# Minibinder design against a DUF3658 domain-containing protein from unclassified Acidovorax

Target sequence: MSRTKTSDFQLHEDIRCVGGESDNQEPDGPLSAGQQARIEALSQRQVAAADDALMSAAAPHWQKVARLVAEVMTSNWPNKPSGIADVYYAQRVDLLVQKGILEAQGDLRRMRFSEVRLAISQKPT

Starting binder: DEREEILDLLKRGYKKAKKIVKKVIEKNPEDEEIYDEFEPLLKILEIPFEDAIEDLENGSSEYGEDTEFFIELFDKMIEIAKEYQ

Backbone model:
Amino acid sequence: MSRTKTSDFQLHEDIRCVGGESDNQEPDGPLSAGQQARIEALSQRQVAAADDALMSAAAPHWQKVARLVAEVMTSNWPNKPSGIADVYYAQRVDLLVQKGILEAQGDLRRMRFSEVRLAISQKPT
Amino acid sequence: DEREEILDLLKRGYKKAKKIVKKVIEKNPEDEEIYDEFEPLLKILEIPFEDAIEDLENGSSEYGEDTEFFIELFDKMIEIAKEYQ
């Protein structure tokens, strides 16, 4: 069994949402079998293009993840796959946060209620 | 006046874009790619749009980046949907 959950108990637990609010906020997804199959068929080039589009659309100020995802879904960029669900792009946002390219606040499983911005530590000024 | 005109434009634009996107989905009920691409747009924009409307109603912004963003987004949603009509 994987031991990956222990990293979730980091020092930021002090800045938690007080209950109640999570009860009114529906999580993203889940993906259907057809949606998952299309995601699994993406080439490495298509995955990289989606990440590049997300990074290019991201701003240095806080924005809703849902706004970023909608911008990417409606714009033209090279190697853009067709028929890819919003949840996929939200998953890529989470990965960009894990890599330190984006900063996040809120629950990334709920793109309508969470926010991201370009990580300031990525740009020495 | 200008704020009321902008609020009316945004609300009508959102309603129009939603109506057209729903029509495309209804005309293509067997196309999973159309559904997967368009249906999430209807759902994921609700909260960001409500926030933009509240900012304008509170007088915190007469014109702003969010206003331009949503007007352009609704136009793009309609433009994409026309390809499937």

All structures and binding effects described here were computed, and none was measured.

## Round 1: P40N/I44Q

In the binder's second helix, Pro40 rested on target Asp86, and Ile44 lay against target Val69, Ala70, Asp86 and Met111. Predicted binding was essentially unchanged. Asn40 only grazed Asp86, while Gln44 kept the Met111 contact and hydrogen-bonded to target Asp28, possibly offsetting the lost nonpolar packing.

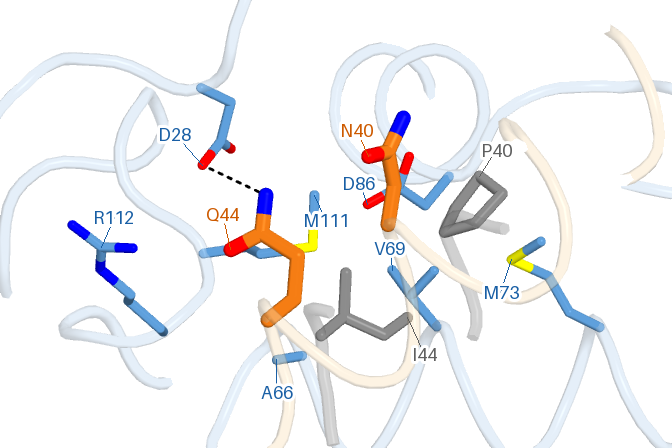
P40N/I44Q near target Asp28, Asp86 and Met111, with old side chains in gray, new ones in orange and target residues in blue. Each close-up shows one of several predicted models, with close polar atoms joined by dashes; a bond that most other predictions lack is treated as absent in the text.

## Round 2: L41T/D66W

Binder Leu41 sat against target Ala70, Met73 and Thr74, and Asp66, in the third helix, formed a salt bridge with target Arg67. The pair was predicted to destabilize the complex severely, and no reliable pose emerged. Threonine offers less nonpolar surface and tryptophan has no charge, so either could have been responsible.

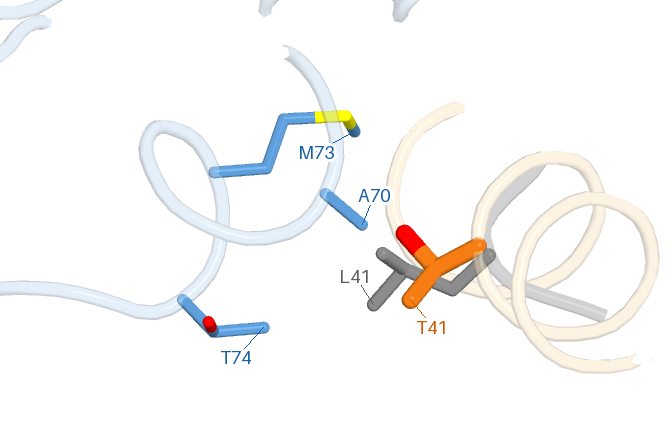
L41T, overlaid on the parent's pose, beside target Ala70, Met73 and Thr74.

## Round 3: I44F/D51Q

This round replaced binder Ile44, in the patch around target Ala70 and Met111, and Asp51, which paired with target Lys64. Predicted binding fell sharply, leaving the binder's placement uncertain. The ring may have crowded the patch, or the neutral amide may have been a poor partner for lysine.

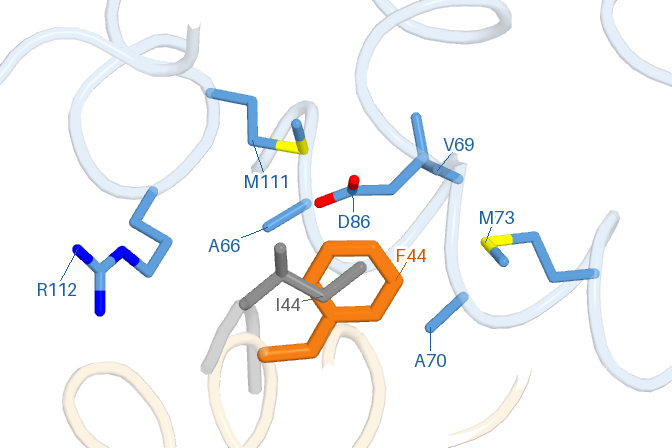
I44F among target Val69, Ala70, Met73, Asp86 and Met111.

## Round 4: P40Q/L73F

Binder Pro40 contacted target Asp86, and Leu73, in the third helix, contacted target Thr74. The changes left predicted binding about where it was. Gln40 added a hydrogen bond to the Asp86 backbone and Phe73 stayed on Thr74, suggesting that both sites had room for a larger side chain.

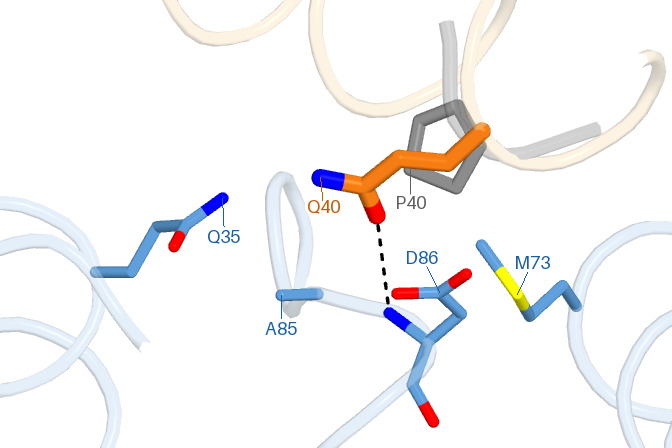
P40Q near target Ala85 and Asp86.

## Round 5: I44V/E83K

Binder Ile44 lay on the target's Ala70 and Met111 patch, whereas Glu83, late in the third helix, had no lasting target contact. Predicted binding was reduced, and the complex could not be modelled with confidence. Valine may have been too short for the patch, although the charge reversal could also have contributed.

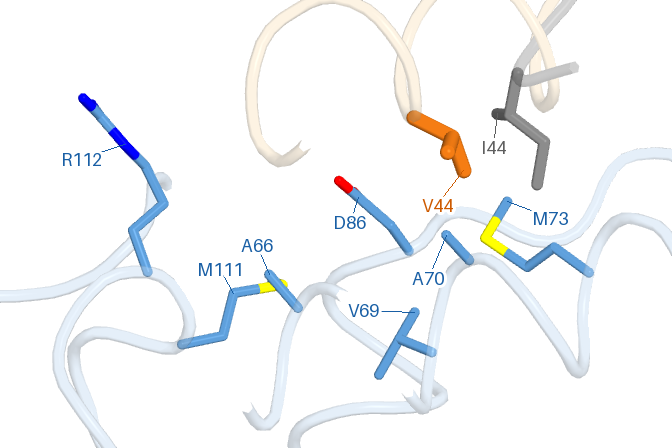
I44V among target Val69, Ala70, Asp86 and Met111.

## Round 6: F69Y/M77L

In the binder's third helix, Phe69 leaned on target Arg67 and Glu71, and Met77 just brushed target Thr74. There was no appreciable effect on predicted binding. Tyr69 stayed against Arg67 and hydrogen-bonded to its backbone, Leu77 made no stable contact, and binder Glu65 lost its salt bridge to Arg67. These gains and losses may have cancelled.

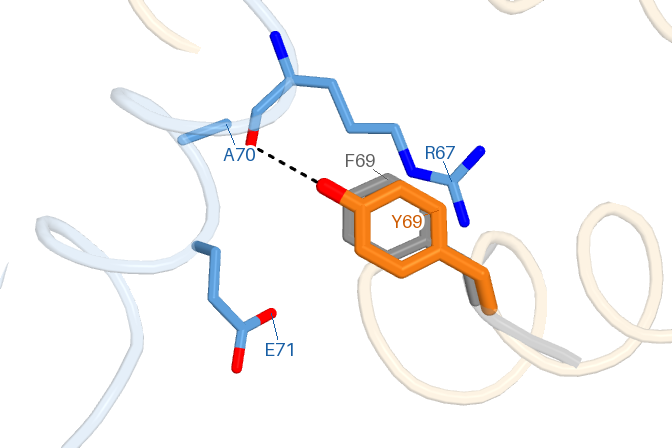
F69Y beside target Arg67 and Glu71, with the parent overlaid on the variant's pose.

## Round 7: P40S/K43N

Binder Pro40 rested on target Asp86, while Lys43 scarcely reached target Arg112. Predicted binding again held level, and the starting design remained the parent sequence. Ser40 hydrogen-bonded to the side chain and backbone of Asp86, and Asn43 had no consistent partner. The new bonds may merely have replaced bonds to water.

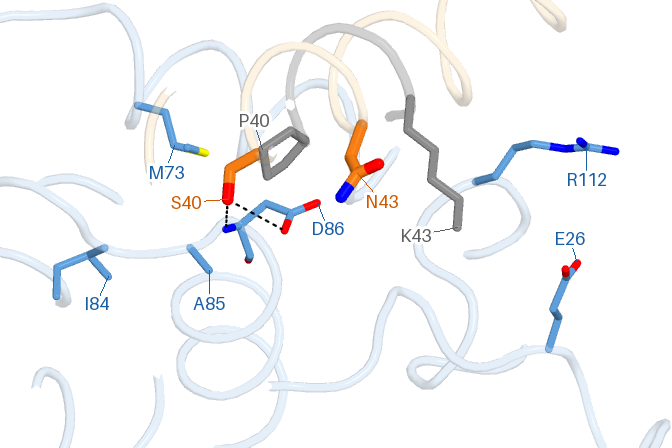
P40S/K43N near target Ala85, Asp86 and Arg112.

## Round 8: E46K/I47M

Midway along the binder's second helix, Glu46 had no regular target contact, and Ile47 lay on target Arg112 and Phe113. Predicted binding improved greatly, and this variant became the parent sequence.

Met47 nestled against target Ala66, Met111 and Arg112, while Lys46 had no lasting partner. The binder also shifted: its Asp36 hydrogen-bonded to target Ser32, its Pro40 reached target Ala85, and its Glu33 drew away from target Arg38 and Gly83. Flexible, unbranched methionine plausibly fitted this nonpolar site better than isoleucine, but Lys46 also made an acidic binder less negative, and neither change was tested alone.

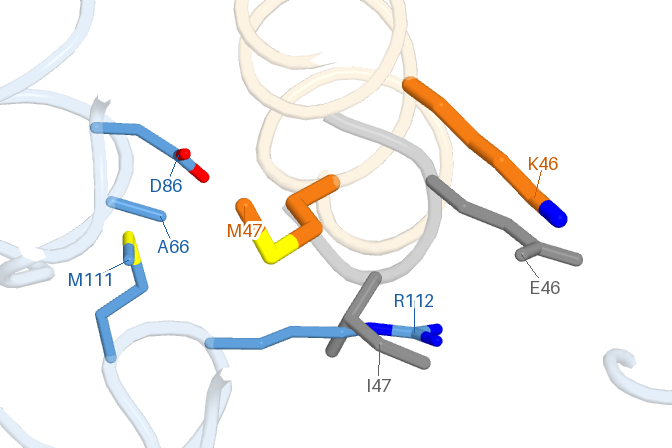
E46K/I47M near target Ala66, Met111 and Arg112, with the parent overlaid on the variant's pose.

## Round 9: E33M/D51M

In the new parent sequence, Glu33 only skimmed target Arg38, and Asp51 formed salt bridges with target Lys64 and Arg112. The substitutions were predicted to destabilize the complex substantially. Met33 settled on target Arg38, Ser82 and Gly83, and Met51 still touched Lys64, but the binder moved off target Ser32 and Ala85. The added packing probably could not replace the charge pairing.

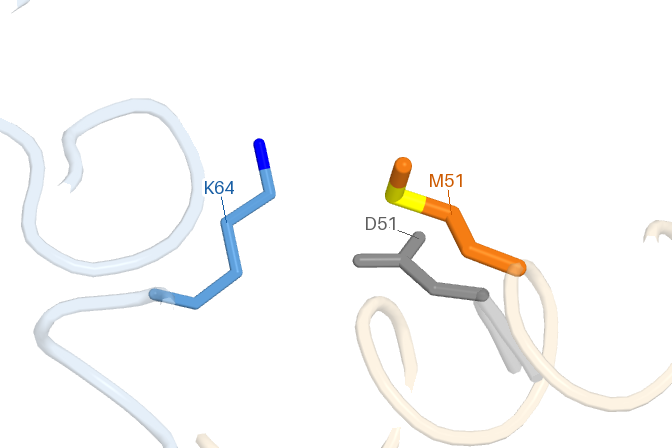
D51M beside target Lys64, with the parent overlaid on the variant's pose.

## Round 10: I53Y/F69G

Binder Ile53, in the second helix, had no persistent target contact, while Phe69 covered target Arg67 and Glu71. A large drop in predicted binding followed. In a shifted pose, Tyr53 reached target His12, and Gly69 offered Arg67 only a backbone hydrogen bond. Glycine removed the ring's packing and tends to weaken helices, making it the likelier cause.

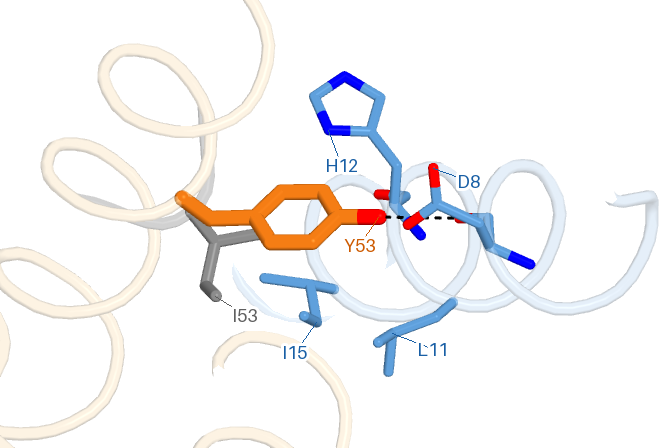
I53Y near target Leu11, His12 and Ile15, with the parent overlaid on the variant's pose.

## Round 11: K11F/L73M

Lys11, in the binder's first helix, did not steadily engage the target, and Leu73 touched target Thr74. Predicted binding was much reduced. The binder adopted a different pose, with Phe11 on target Leu11 and Asp14, and Met73 on target Ala70, Glu71 and Thr74. The added contacts did not explain the decline, though they may have come at the expense of a better overall fit.

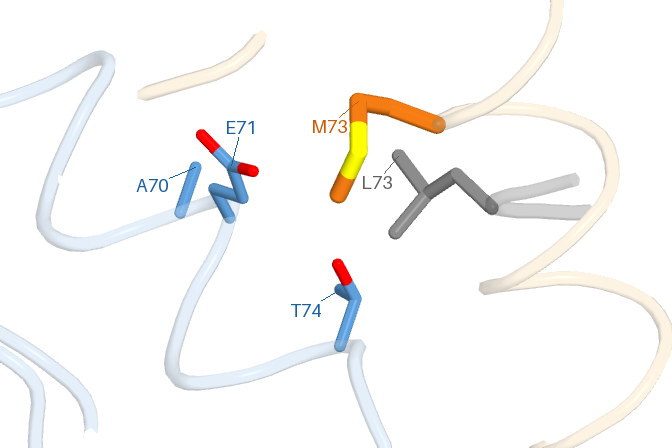
L73M beside target Ala70, Glu71 and Thr74.

## Round 12: E37K/D51N

Binder Glu37 lay against target Gly83, and Asp51 paired with target Lys64 and Arg112. Together the changes were predicted to be strongly destabilizing, and they gave no dependable pose. Asparagine kept aspartate's size without its charge, again pointing to a need for an acid at 51. However, Lys37 may also have been repelled by target Arg38.

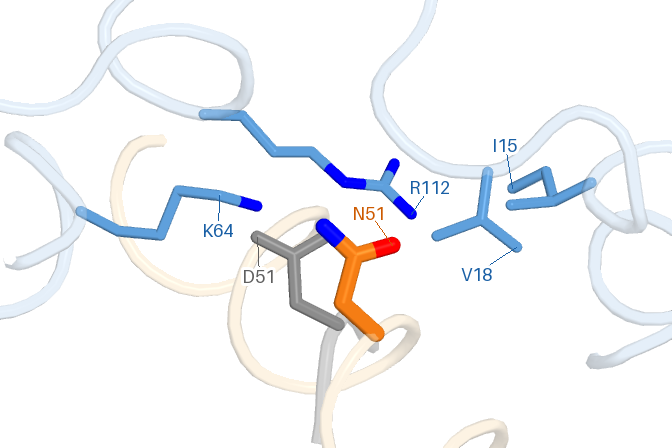
D51N, overlaid on the parent's pose, near target Lys64 and Arg112.

## Round 13: E39S/P48I

In the binder's second helix, Glu39 had no stable target partner, and Pro48 touched target Arg67. Predicted binding stayed about the same, so the parent sequence was kept. Ser39 made no lasting contact, while Ile48 reached target Ala66 as well as Arg67. A shift took binder Asp36 from target Ser32 and Gln35 toward Arg38, perhaps balancing the extra packing.

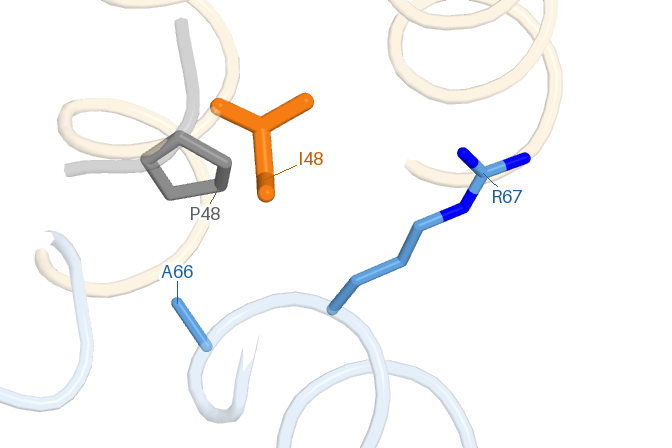
P48I beside target Ala66 and Arg67, with the parent overlaid on the variant's pose.

## Round 14: P40E/F69L

Binder Pro40 sat on target Ala85 and Asp86, and Phe69 on target Arg67 and Glu71. Predicted binding dropped steeply, with no trustworthy placement of the binder. Unlike the uncharged residues tolerated earlier at 40, glutamate could have been repelled by Asp86. Leucine also lacked the flat ring that phenylalanine and tyrosine had presented to Arg67.

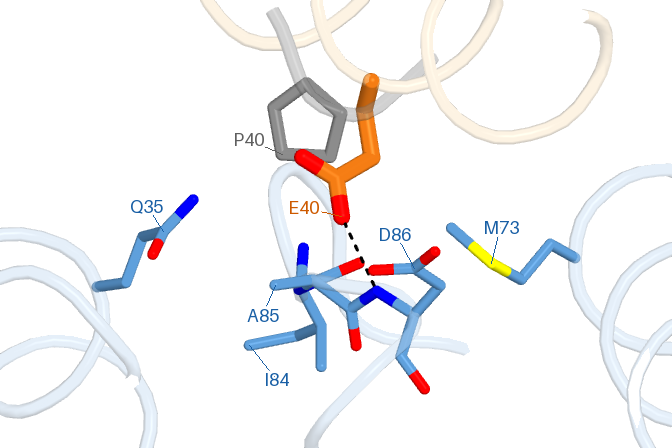
P40E near target Ala85 and Asp86.

## Round 15: E50D/I80F

Binder Glu50, in the second helix, formed a salt bridge with target Arg112, and Ile80, in the third, made marginal contact with target Thr74. The result was a large reduction in predicted binding. The shorter Asp50 hardly reached Arg112, Phe80 pressed on Thr74, and a shift pulled binder Pro48 off target Arg67. Losing the bridge with nothing in its place, or adding bulk at 80, may have unseated the binder.

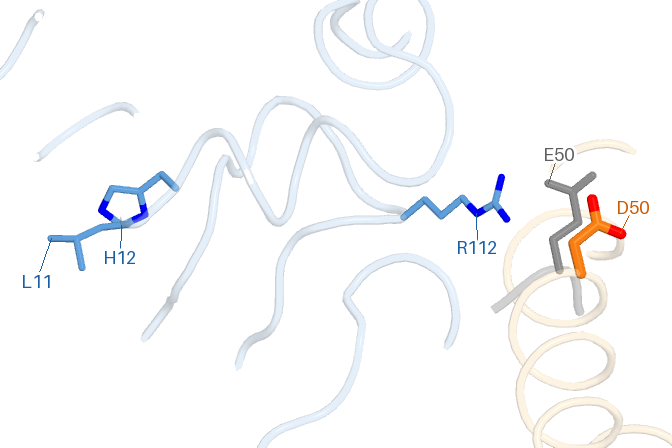
E50D near target Leu11, His12 and Arg112.

## Round 16: F49V/E57I

Neither Phe49 nor Glu57, both in the binder's second helix, touched the target consistently. The variant was predicted to destabilize the complex greatly, and its pose was unresolved. Interface contacts did not account for this. Both new residues are beta-branched and less suited to helices, so the binder's own fold may have suffered.

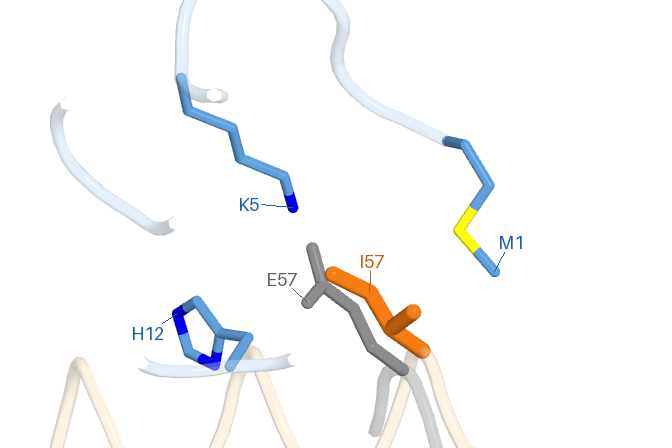
E57I, overlaid on the parent's pose, near target Met1, Lys5 and His12.

## Round 17: E32P/E50L

Binder Glu32, near the start of the second helix, had no steady target contact in the parent sequence, while Glu50 paired with target Arg112. Predicted binding improved, and both changes were carried forward.

Leu50 gave up the salt bridge and lay against target Ile15 and Val18. As the pose shifted, binder Lys11 met target Leu11, and binder Lys46 met Val18. Covering this nonpolar helix face plausibly outweighed the lost charge pair, a compensation that Asp50 had not offered. Pro32 stayed off the target but may have contributed by stiffening the start of its helix.

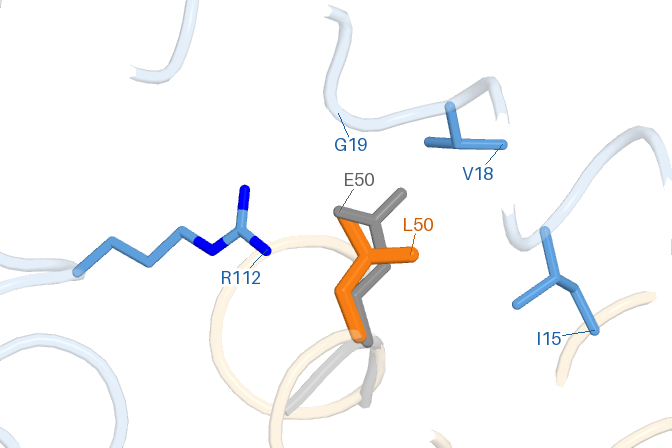
E50L near target Ile15, Val18 and Arg112, with the parent overlaid on the variant's pose.

## The resulting design: E32P/E46K/I47M/E50L

The best design combined rounds 8 and 17. Its predicted binding was far better than that of the starting binder, and its interface was modelled with confidence.

Final binder: DEREEILDLLKRGYKKAKKIVKKVIEKNPEDPEIYDEFEPLLKILKMPFLDAIEDLENGSSEYGEDTEFFIELFDKMIEIAKEYQ

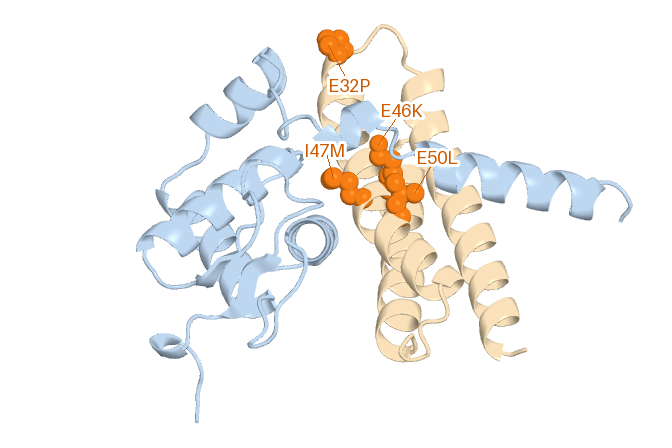
The whole final complex, with the target in pale blue, the binder in pale orange and the side chains that differ from the start as orange spheres.

## What the predictions favor against this target

The predictions favored a binder whose second helix combined nonpolar packing with well-placed charges. Ile44 covered target Ala70 and Met73, Met47 fitted against target Ala66, Met111 and Arg112, and Leu50 extended the interface to target Ile15 and Val18. Glutamine was tolerated at 44, whereas variants with valine or phenylalanine there lost predicted binding.

An acid appeared important at binder position 51, facing target Lys64 and Arg112, since every variant that neutralized it fared much worse. In the final model, binder Glu37, Lys43 and Asp66 paired with target Arg38, Asp86 and Arg67, respectively, and binder Asp36 hydrogen-bonded to target Ser32 and Gln35. On the third helix, an aromatic ring at 69 suited target Arg67, and leucine or phenylalanine at 73 suited target Thr74. Position 40 accepted proline or uncharged polar residues, though extra hydrogen bonds there brought no predicted gain.

Because every change was made in a pair, the cautions are inferences. The predictions argued against an acid at 40, a positive charge at 37, aspartate at 50 and loss of the ring at 69. They also favored keeping Leu41, Phe49 and Glu57, even though the last two had no steady contact with the target.